# Designing a nanobody against a sigma-70 region 2 domain, one substitution at a time

## The target and its site

The target is a sigma-70 region 2 domain-containing protein of RNA polymerase, from unclassified Gammaproteobacteria; the sequence shown may be one domain of it. Sigma-70 factors guide bacterial RNA polymerase to promoters.

Target sequence: MQKQYQQAITQYRQRVFSFANYSLRAREDAEDITQDVFIKLWQNWQRLDHSKLNAWLMRVAHNAVVR

The binder is a nanobody, a single antibody domain of 122 residues whose three CDR loops do most of the recognition. Residues in both chains are numbered sequentially from the first one shown.

Starting binder: QVQLVESGGGSVQPGGSLRLSCVVSGYTISNLASGWFRQVPGKGLEWVSGISGRSGRTYYADSVKGRFTISQDNAKNTVYLQMNSLKPEDTAMYYCAAIDVLNFSYPGEMYWGKGTQVTVSS

Computed backbone of the complex, before any changes:
């Protein structure tokens, strides 16, 4: 059971969406980015420093937006 | 009451193929990020593959790239994992998982199936 991952979703998903939506002014693209960011969190969960999730998530979101 | 039900597991010889299915009820898979995890007895849970329900973008663990393909069929609300060139080390219980990161009106939840066994042996 990955309760810490579920807490990360609740805590950070709106922040990720709001950043992407503000940056792109395109809700559908921001929704896509938000899903992609949290799949990348799945992929990297075991190697990440979980005390720094916010910084990591926002870096991934930023990189997705500037593409 | 979201439910995920896996099927398609079984026994196969090395080099063989299997296709796993995960039928989702209670949520539309286009609103979910979905994926597959696996567990060998006595070991931790390993992420295998993921798919973004809206964009269809796919992601793979390095150990399965080029051999496994995740896909979804929105009309059947079903996520698939096509597993080709299977190896003995792919033997595990495979779990479907899903998350809803877009519906801010509800707590973030991670949904799991009960698993389907894949056994690759001579």
């Amino acid at each position: 059971m990955q309760k810490q991952y579920q807490q990360a979703i609740t805590q950070y998903r709106q922040r990720v969406f709001s950043f992407a939506n503000y940056s792109l002014r395109a809700r559908e693209d921001a929704e896509d980015i938000t899903q992609d960011v949290f799949i990348k969190l799945w992929q990297n969960w075991q190697r990440l420093d979980h005390s720094k999730l916010n910084a990591w998530l926002m870096r991934v979101a930023h990189n997705a937006v500037v593409r | 009451q979201v439910q995920l039900v896996e099927s398609g597991g079984g026994s196969v010889q090395p080099g063989g193929s299997l296709r796993l299915s995960c039928v989702v009820s209670g949520y539309t898979i286009s609103n979910l990020a979905s994926g597959w995890f696996r567990q060998v007895p006595g070991k931790g849970l390993e992420w295998v593959s993921g798919i973004s329900g809206r964009s269809g973008r796919t992601y793979y663990a390095d150990s399965v790239k080029g051999r496994f393909t995740i896909s979804q069929d929105n009309a059947k609300n079903t996520v698939y994992l096509q597993m080709n060139s299977l190896k003995p080390e792919d033997t595990a219980m495979y779990y479907c998982a899903a998350i809803d990161v877009l519906n801010f009106s509800y707590p973030g939840e991670m949904y799991w199936g009960k698993g389907t066994q894949v056994t690759v042996s001579s």

The site lies almost entirely on helices of the target. Target residues Y5, I9, F17, F38, I39 and W42 offer greasy and aromatic surface. Beside them lie the acidic residues E28, E31, D32 and D36, and the basic residues R13 and K40. In the starting model, binder R54 in CDR2 forms salt bridges with target E31 and D32, while binder Y59 hydrogen-bonds to D36. CDR3 supplies much of the greasy contact, through I99, V101, L102, F104 and M110.

All structures and binding outcomes here were computed from predicted interfaces; none has been measured. Each variant below is compared with the parent, meaning the best design up to that point.

## G35S

With G35S introduced in CDR1, the predicted affinity of the binder for the target held steady, and the parent was kept. G35 made only slight contact with target W42, whereas S35 packed against it. Binder N31 and Y60 also gained backbone hydrogen bonds, to Q35 and Q43. Against that, A97 lost its packing on W42 and I99 its packing on Y5. The gains and losses may roughly cancel.

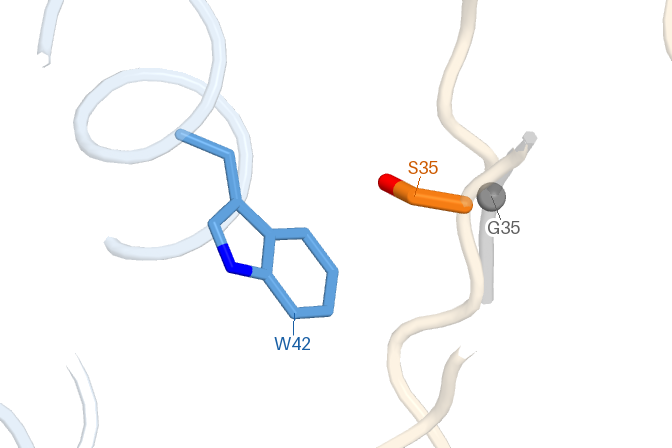
Close-up of G35S, with the old side chain in gray, the new one in orange and target residue W42 in blue. Here and below, any dashes link polar atoms that lie close in one sampled model; the text goes by what most predictions agree on, which may be fewer bonds.

## E109S

The complex between the target and the E109S variant was predicted to bind more tightly than the parent, so S109 was carried forward. This position is near the end of CDR3, where both the glutamate and the serine lay lightly against target Q6 and I9. The only other listed change was a loss, that of R54 packing on E31. The contacts therefore do not explain the gain. One possible reason is that a negative charge is poorly placed beside a neutral glutamine and a greasy isoleucine.

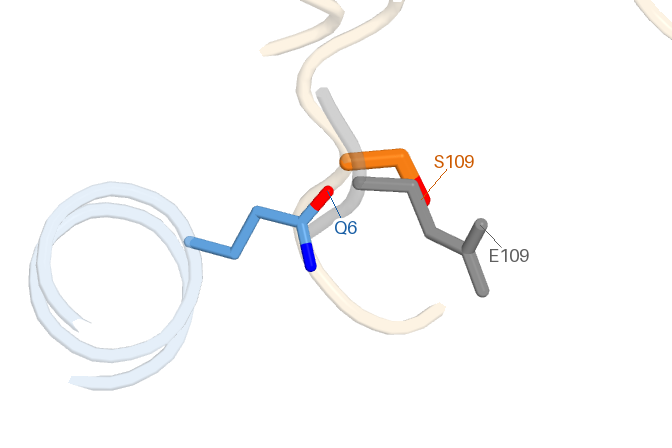
Close-up of E109S beside target residue Q6.

## S109K

When S109K was put into the new parent, predicted affinity for the target held, and serine was retained. The lysine, like the serine, made only light contact with Q6 and I9. Elsewhere, binder R54 gained packing on D32. Lysine's positive charge found no acidic partner at this spot, which may be why its extra length brought no predicted benefit.

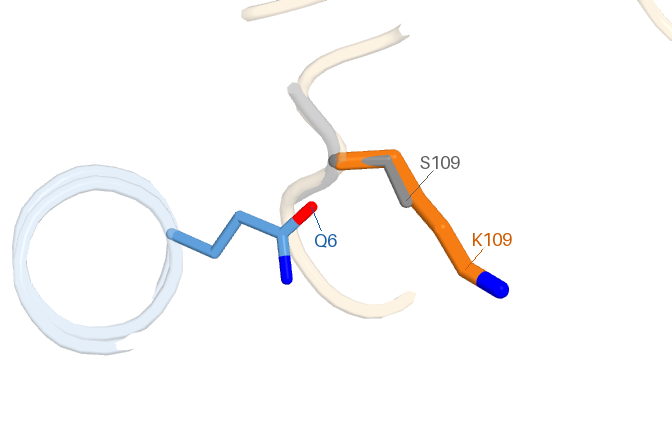
Close-up of S109K beside target residue Q6.

## P107L

Computed against the parent, P107L was negative for binding, and the proline stayed. Position 107 is in CDR3, and either residue only grazed target T10 and R13. The differences appeared next door: G108 lost its backbone hydrogen bond to T10, and M110 lost backbone hydrogen bonds to Q2 and Q6. Proline is more rigid than leucine, so replacing it may have loosened the loop that presents those backbone groups.

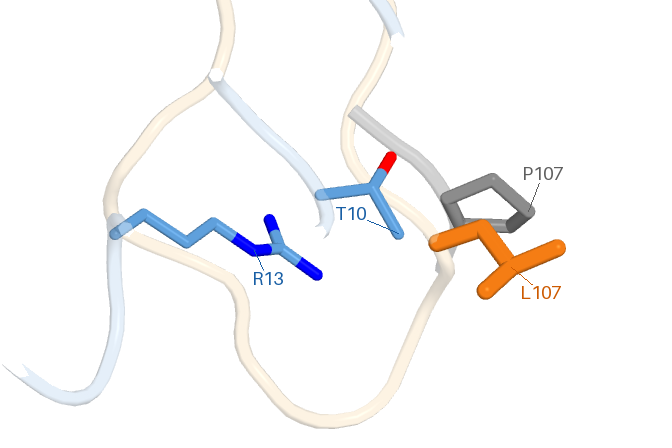
Close-up of P107L beside target residues T10 and R13.

## G35H

Binding by the G35H variant was predicted to surpass that of the parent, and H35 was carried forward with S109. Where G35 had only skimmed W42, H35 packed on target I39. S52 gained packing on Q35, and backbone hydrogen bonds appeared from Y60 to Q43 and from V101 to R13. The costs were F37 packing on M1, A97 packing on W42, and the R54 backbone hydrogen bond to Q35. Serine at this position had given no predicted gain, so the larger aromatic ring, with its reach to I39, is a plausible source of the improvement.

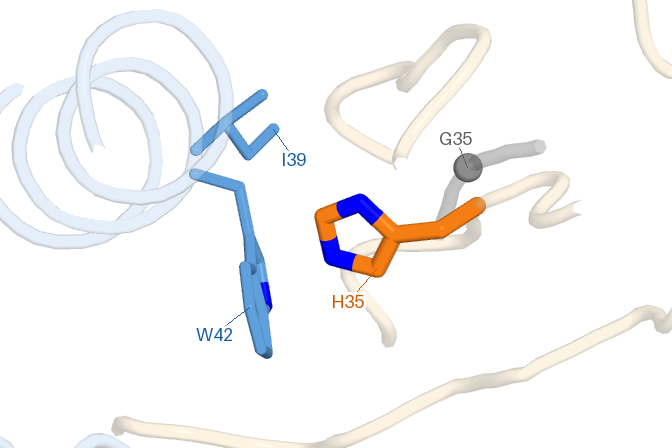
Close-up of G35H beside target residues I39 and W42.

## F104Y

With F104Y introduced in CDR3, the predicted affinity of the binder fell, and phenylalanine was kept. F104 packed on target R13, Q14 and F17; Y104 retained only a weak contact with R13. S52 also lost packing on Q35, and Y106 lost its backbone hydrogen bond to R13. New contacts from I99 to Y5, and from G108 and M110 to Q6, did not make up the difference. The likely problem is tyrosine's added hydroxyl, which is polar where the parent placed a purely greasy ring.

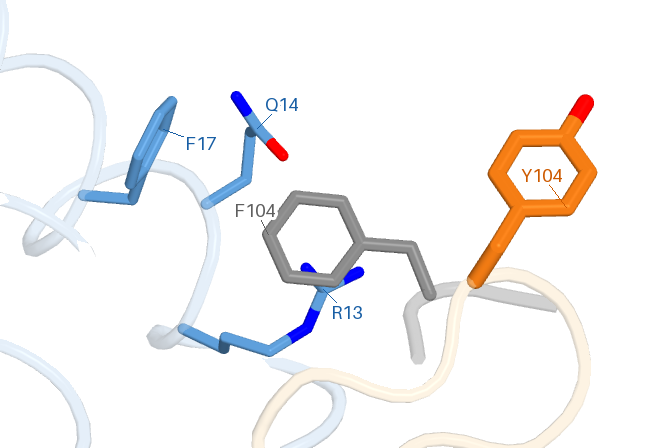
Close-up of F104Y beside target residues R13, Q14 and F17.

## G108A

The complex between the target and the G108A variant was predicted to bind as tightly as the parent, which remained unchanged. G108, in CDR3, lightly touched Q6, I9 and R13. A108 packed on I9 and made a backbone hydrogen bond to T10, while M110 gained packing and a backbone hydrogen bond on Q6. The contacts do not show why these additions brought no predicted gain, but a single methyl group was evidently small enough to be tolerated in the model.

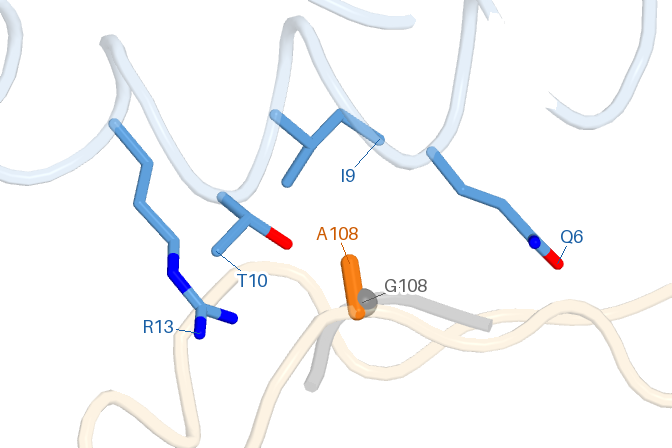
Close-up of G108A beside target residues Q6, I9, T10 and R13.

## S109K, with H35 in place

When S109K was put into the binder again, this time alongside H35, predicted affinity for the target fell, and S109 stayed. In this parent, S109 hydrogen-bonded to Q6, and the lysine kept only a faint contact there. M110 also lost packing on W42, although it gained packing and a backbone hydrogen bond on Q6, and I99 gained packing on I9. The lost serine hydrogen bond may explain why lysine looked worse here than it had before.

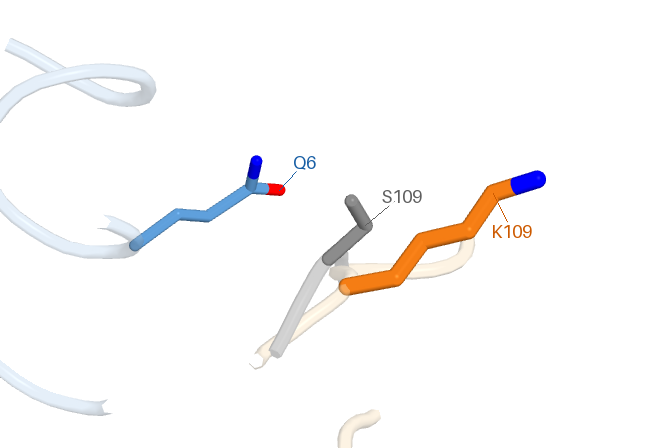
Close-up of S109K, with H35 in place, beside target residue Q6.

## G108Y

Computed against the parent, G108Y was strongly negative for binding, and glycine was kept. Y108 packed on Q6 and I9, more contact than G108 had made, and N31 gained a backbone hydrogen bond to Q35. Both A33 and S52, however, lost their packing on Q35. A bulky ring probably crowds a place where glycine and alanine fit.

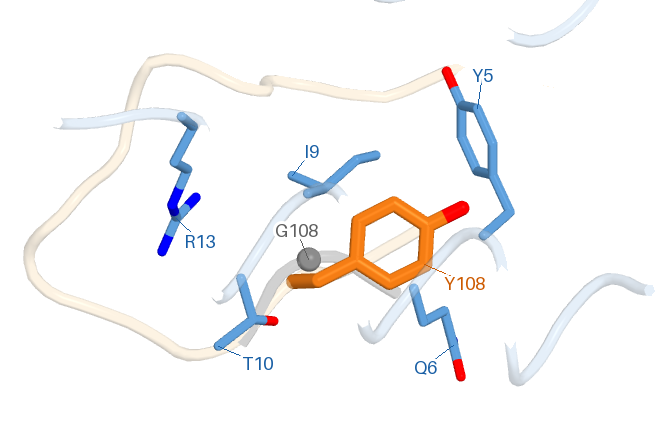
Close-up of G108Y beside target residues Y5, Q6, I9, T10 and R13.

## L102H

Binding by the L102H variant was predicted to trail that of the parent by a wide margin, so leucine was retained. In CDR3, L102 packed on target E31 and T34; H102 kept E31 but lost T34. V101 also gave up its backbone hydrogen bond to R13, while I99 gained packing on I9. Histidine is more polar than leucine, and probably a poorer source of greasy contact here.

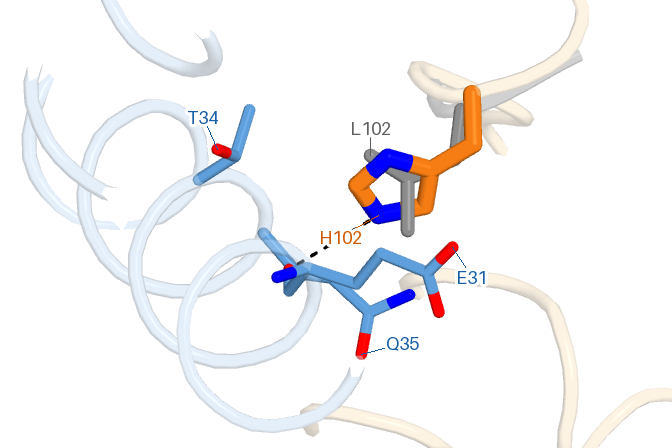
Close-up of L102H beside target residues E31, T34 and Q35.

## L32D

With L32D introduced in CDR1, predicted affinity for the target fell sharply, and the parent stood. Both L32 and D32 of the binder made only marginal contact with target Q35. A33 and S52 lost packing on Q35, yet N31 gained a backbone hydrogen bond to it, and I99 gained packing on Y5 and W42. These contacts do not account for so large a drop. A new negative charge facing a site rich in acidic residues is a possible cause.

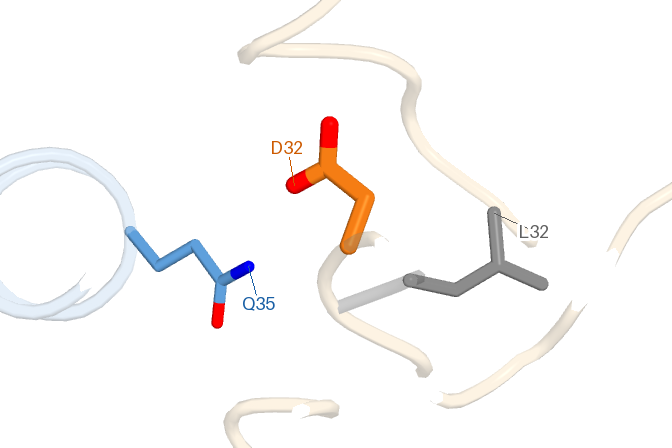
Close-up of L32D beside target residue Q35.

## S52N

The complex between the target and the S52N variant was predicted to bind more tightly than the parent, and N52 joined H35 and S109. In CDR2, S52 had packed on Q35 and hydrogen-bonded to D36. N52 kept the bond to D36 and added a side-chain hydrogen bond to the backbone of target D32. It gave up the packing on Q35, and neighboring G53 lost its backbone hydrogen bond to the same residue. Asparagine's longer, polar side chain probably helps by engaging two partners at once.

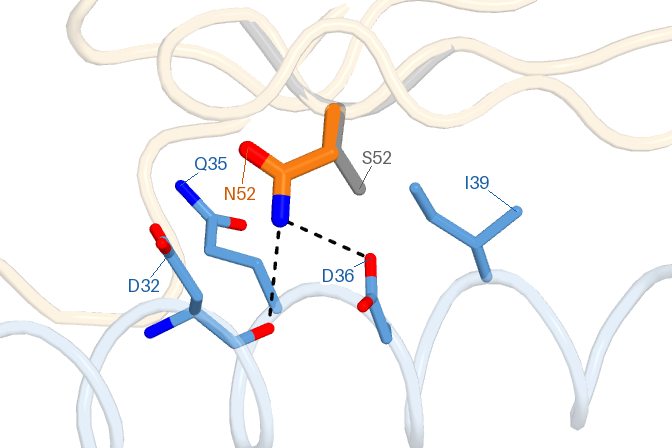
Close-up of S52N beside target residues D32, Q35, D36 and I39.

## Y59M

When Y59M was put into the binder, predicted affinity for the target fell, and tyrosine was kept. Y59, in CDR2, packed on D36, I39, K40 and Q43 and hydrogen-bonded to D36. M59 preserved the packing on D36, I39 and K40 but lost Q43 and the hydrogen bond. Methionine is greasy but has no hydroxyl, so the missing polar contact is a reasonable explanation.

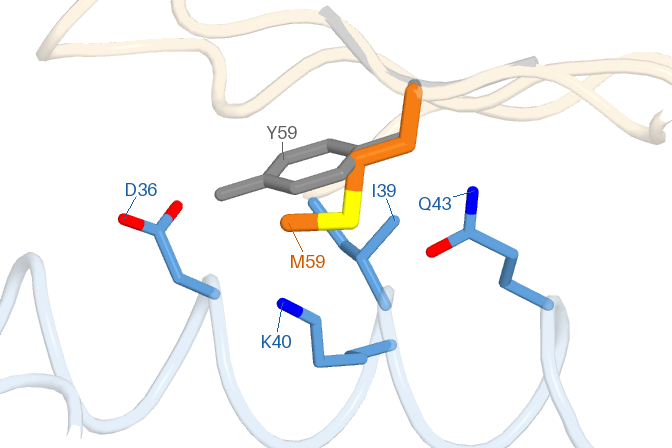
Close-up of Y59M beside target residues D36, I39, K40 and Q43.

## N103D

Computed against the parent, N103D was flat for binding, and the parent was unchanged. Both N103 and D103, in CDR3, made a backbone hydrogen bond to target R13. The one listed gain was N52 packing on D36. Since the backbone makes the contact, the identity of this side chain may matter little.

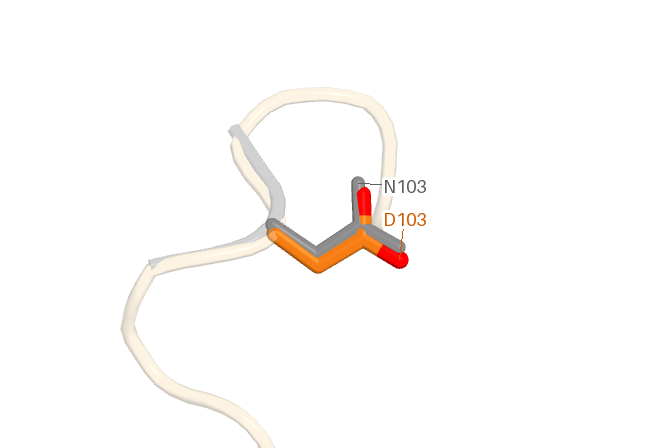
Close-up of N103D, with no target residue near enough to be drawn.

## G108R

Binding by the G108R variant was predicted to trail that of the parent by far, and G108 stayed. The glycine's light contacts with Q6, I9, T10 and R13 shrank to a touch on Q6. N52 gained a hydrogen bond to D32, R57 a salt bridge with D32, and V101 packing on T34. But R54 lost its salt bridge with D32, and V101 lost both its packing on R13 and its backbone hydrogen bond there. As with tyrosine, size is the likely obstacle.

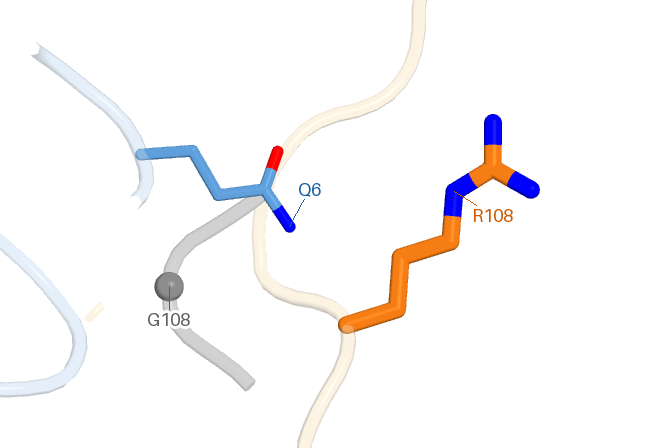
Close-up of G108R beside target residue Q6, with the old binder laid onto the new pose.

## L102K

With L102K introduced, predicted affinity for the target fell steeply, and leucine was kept. K102 still packed on E31 and formed a salt bridge with it, but lost the packing on T34. R54 gained a salt bridge with E28, N52 packing on D36, and I99 packing on I9. Y59 lost packing on Q43, and W112 its hydrogen bond to Q2. The new charge pairing apparently did not repay the loss of a greasy side chain.

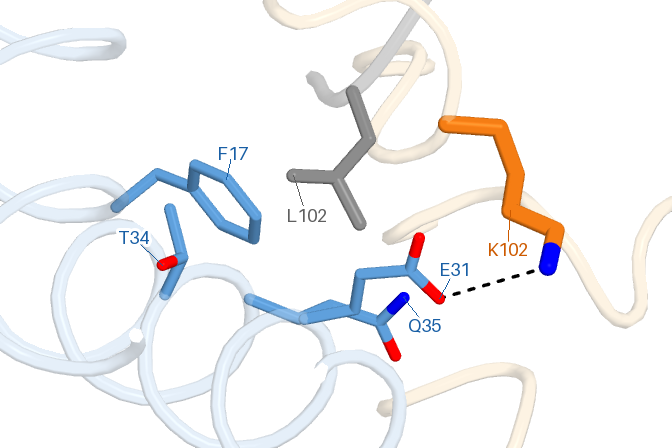
Close-up of L102K beside target residues F17, E31, T34 and Q35.

## Y59D

The complex between the target and the Y59D variant was predicted to bind far less tightly than the parent, which was retained. D59 formed a salt bridge with K40 and still packed on I39 and Q43, but lost both contacts with D36. F37 exchanged packing on W42 for Y5, and V101 lost its packing and backbone hydrogen bond on R13. I99 gained packing on W42, and M110 on Q6. A negative charge near acidic D36 is probably unfavorable.

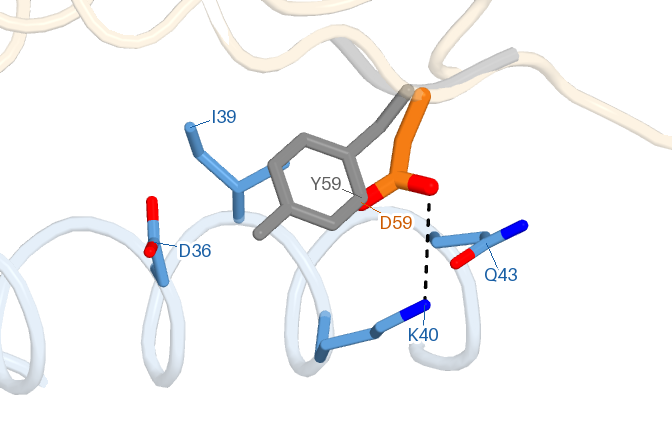
Close-up of Y59D beside target residues D36, I39, K40 and Q43.

## Y59E

When Y59E was put into the binder, predicted affinity for the target dropped heavily, and Y59 remained. E59 made a salt bridge with K40, a hydrogen bond to Q43, and packing on I39 and Q43. It too lost D36. V101 again lost its contacts with R13, and W112 its hydrogen bond to Q2, while I99 gained packing on Y5 and G108 a backbone hydrogen bond to Q6. The extra length over aspartate did not rescue the acid, consistent with the same charge problem.

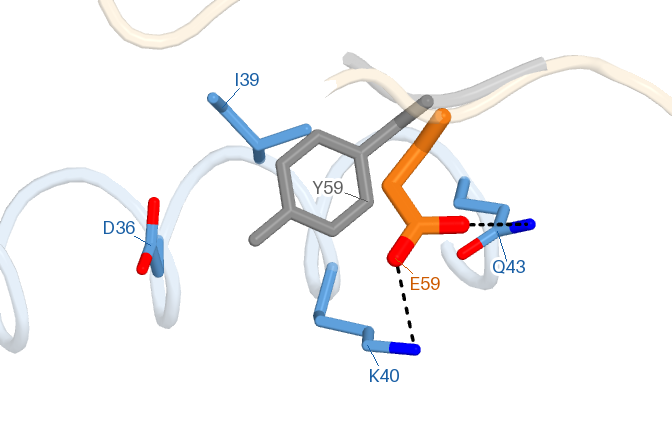
Close-up of Y59E beside target residues D36, I39, K40 and Q43.

## G108E

Computed against the parent, G108E was strongly negative for binding, and glycine was kept. E108 only brushed Q6 and R13, losing the light contacts with I9 and T10. N52 gained packing on D36, but W112 lost its hydrogen bond to Q2. Tyrosine, arginine and glutamate differ in charge yet all fared badly here, which points to size as the shared difficulty.

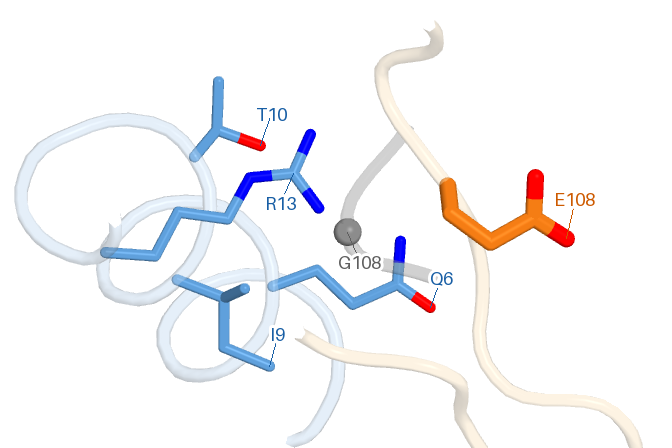
Close-up of G108E beside target residues Q6, I9, T10 and R13.

## The final design

The best design overall was the parent carrying G35H, S52N and E109S, predicted to bind far better than the starting binder.

Final binder: QVQLVESGGGSVQPGGSLRLSCVVSGYTISNLASHWFRQVPGKGLEWVSGINGRSGRTYYADSVKGRFTISQDNAKNTVYLQMNSLKPEDTAMYYCAAIDVLNFSYPGSMYWGKGTQVTVSS

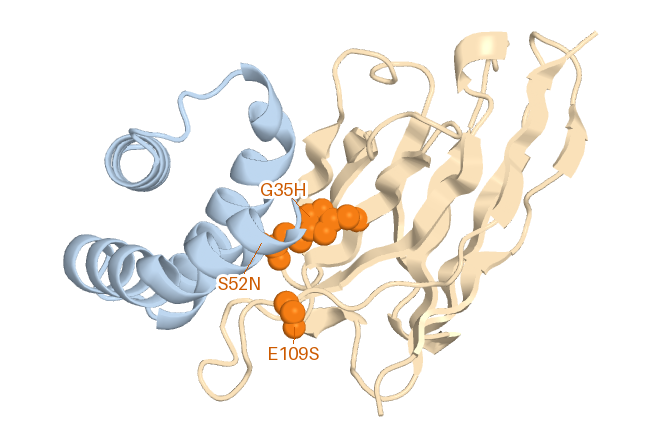
The whole final complex, with the target in pale blue, the binder in pale orange and the side chains that differ from the start as orange spheres.

## What this target wants from a binder

The predictions favor a binder that matches greasy surface with greasy side chains and saves its polar groups for defined partners. In CDR3, L102 should stay greasy against E31 and T34, since neither histidine nor a lysine able to pair with E31 replaced it. F104 is favored over tyrosine against R13, Q14 and F17.

In CDR2, position 59 favors tyrosine, which combines packing with a hydrogen bond to D36; methionine did worse, and the two acids much worse. Asparagine is favored at 52, where it engages D36 and the backbone of D32. R54 forms salt bridges with E31 and D32 in the final model, though no substitution tested it.

In CDR1, histidine is favored at 35, where it packs on I39 and serine gave no gain. Aspartate at 32 is best avoided, although the contacts leave the reason uncertain.

The end of CDR3 calls for restraint. Position 108 favors glycine or alanine and nothing larger among the residues tried. Position 109 favors serine over glutamate, while lysine was neutral in one parent and worse in another. Proline is favored over leucine at 107. Position 103 accepts asparagine or aspartate, probably because its backbone makes the contact with R13.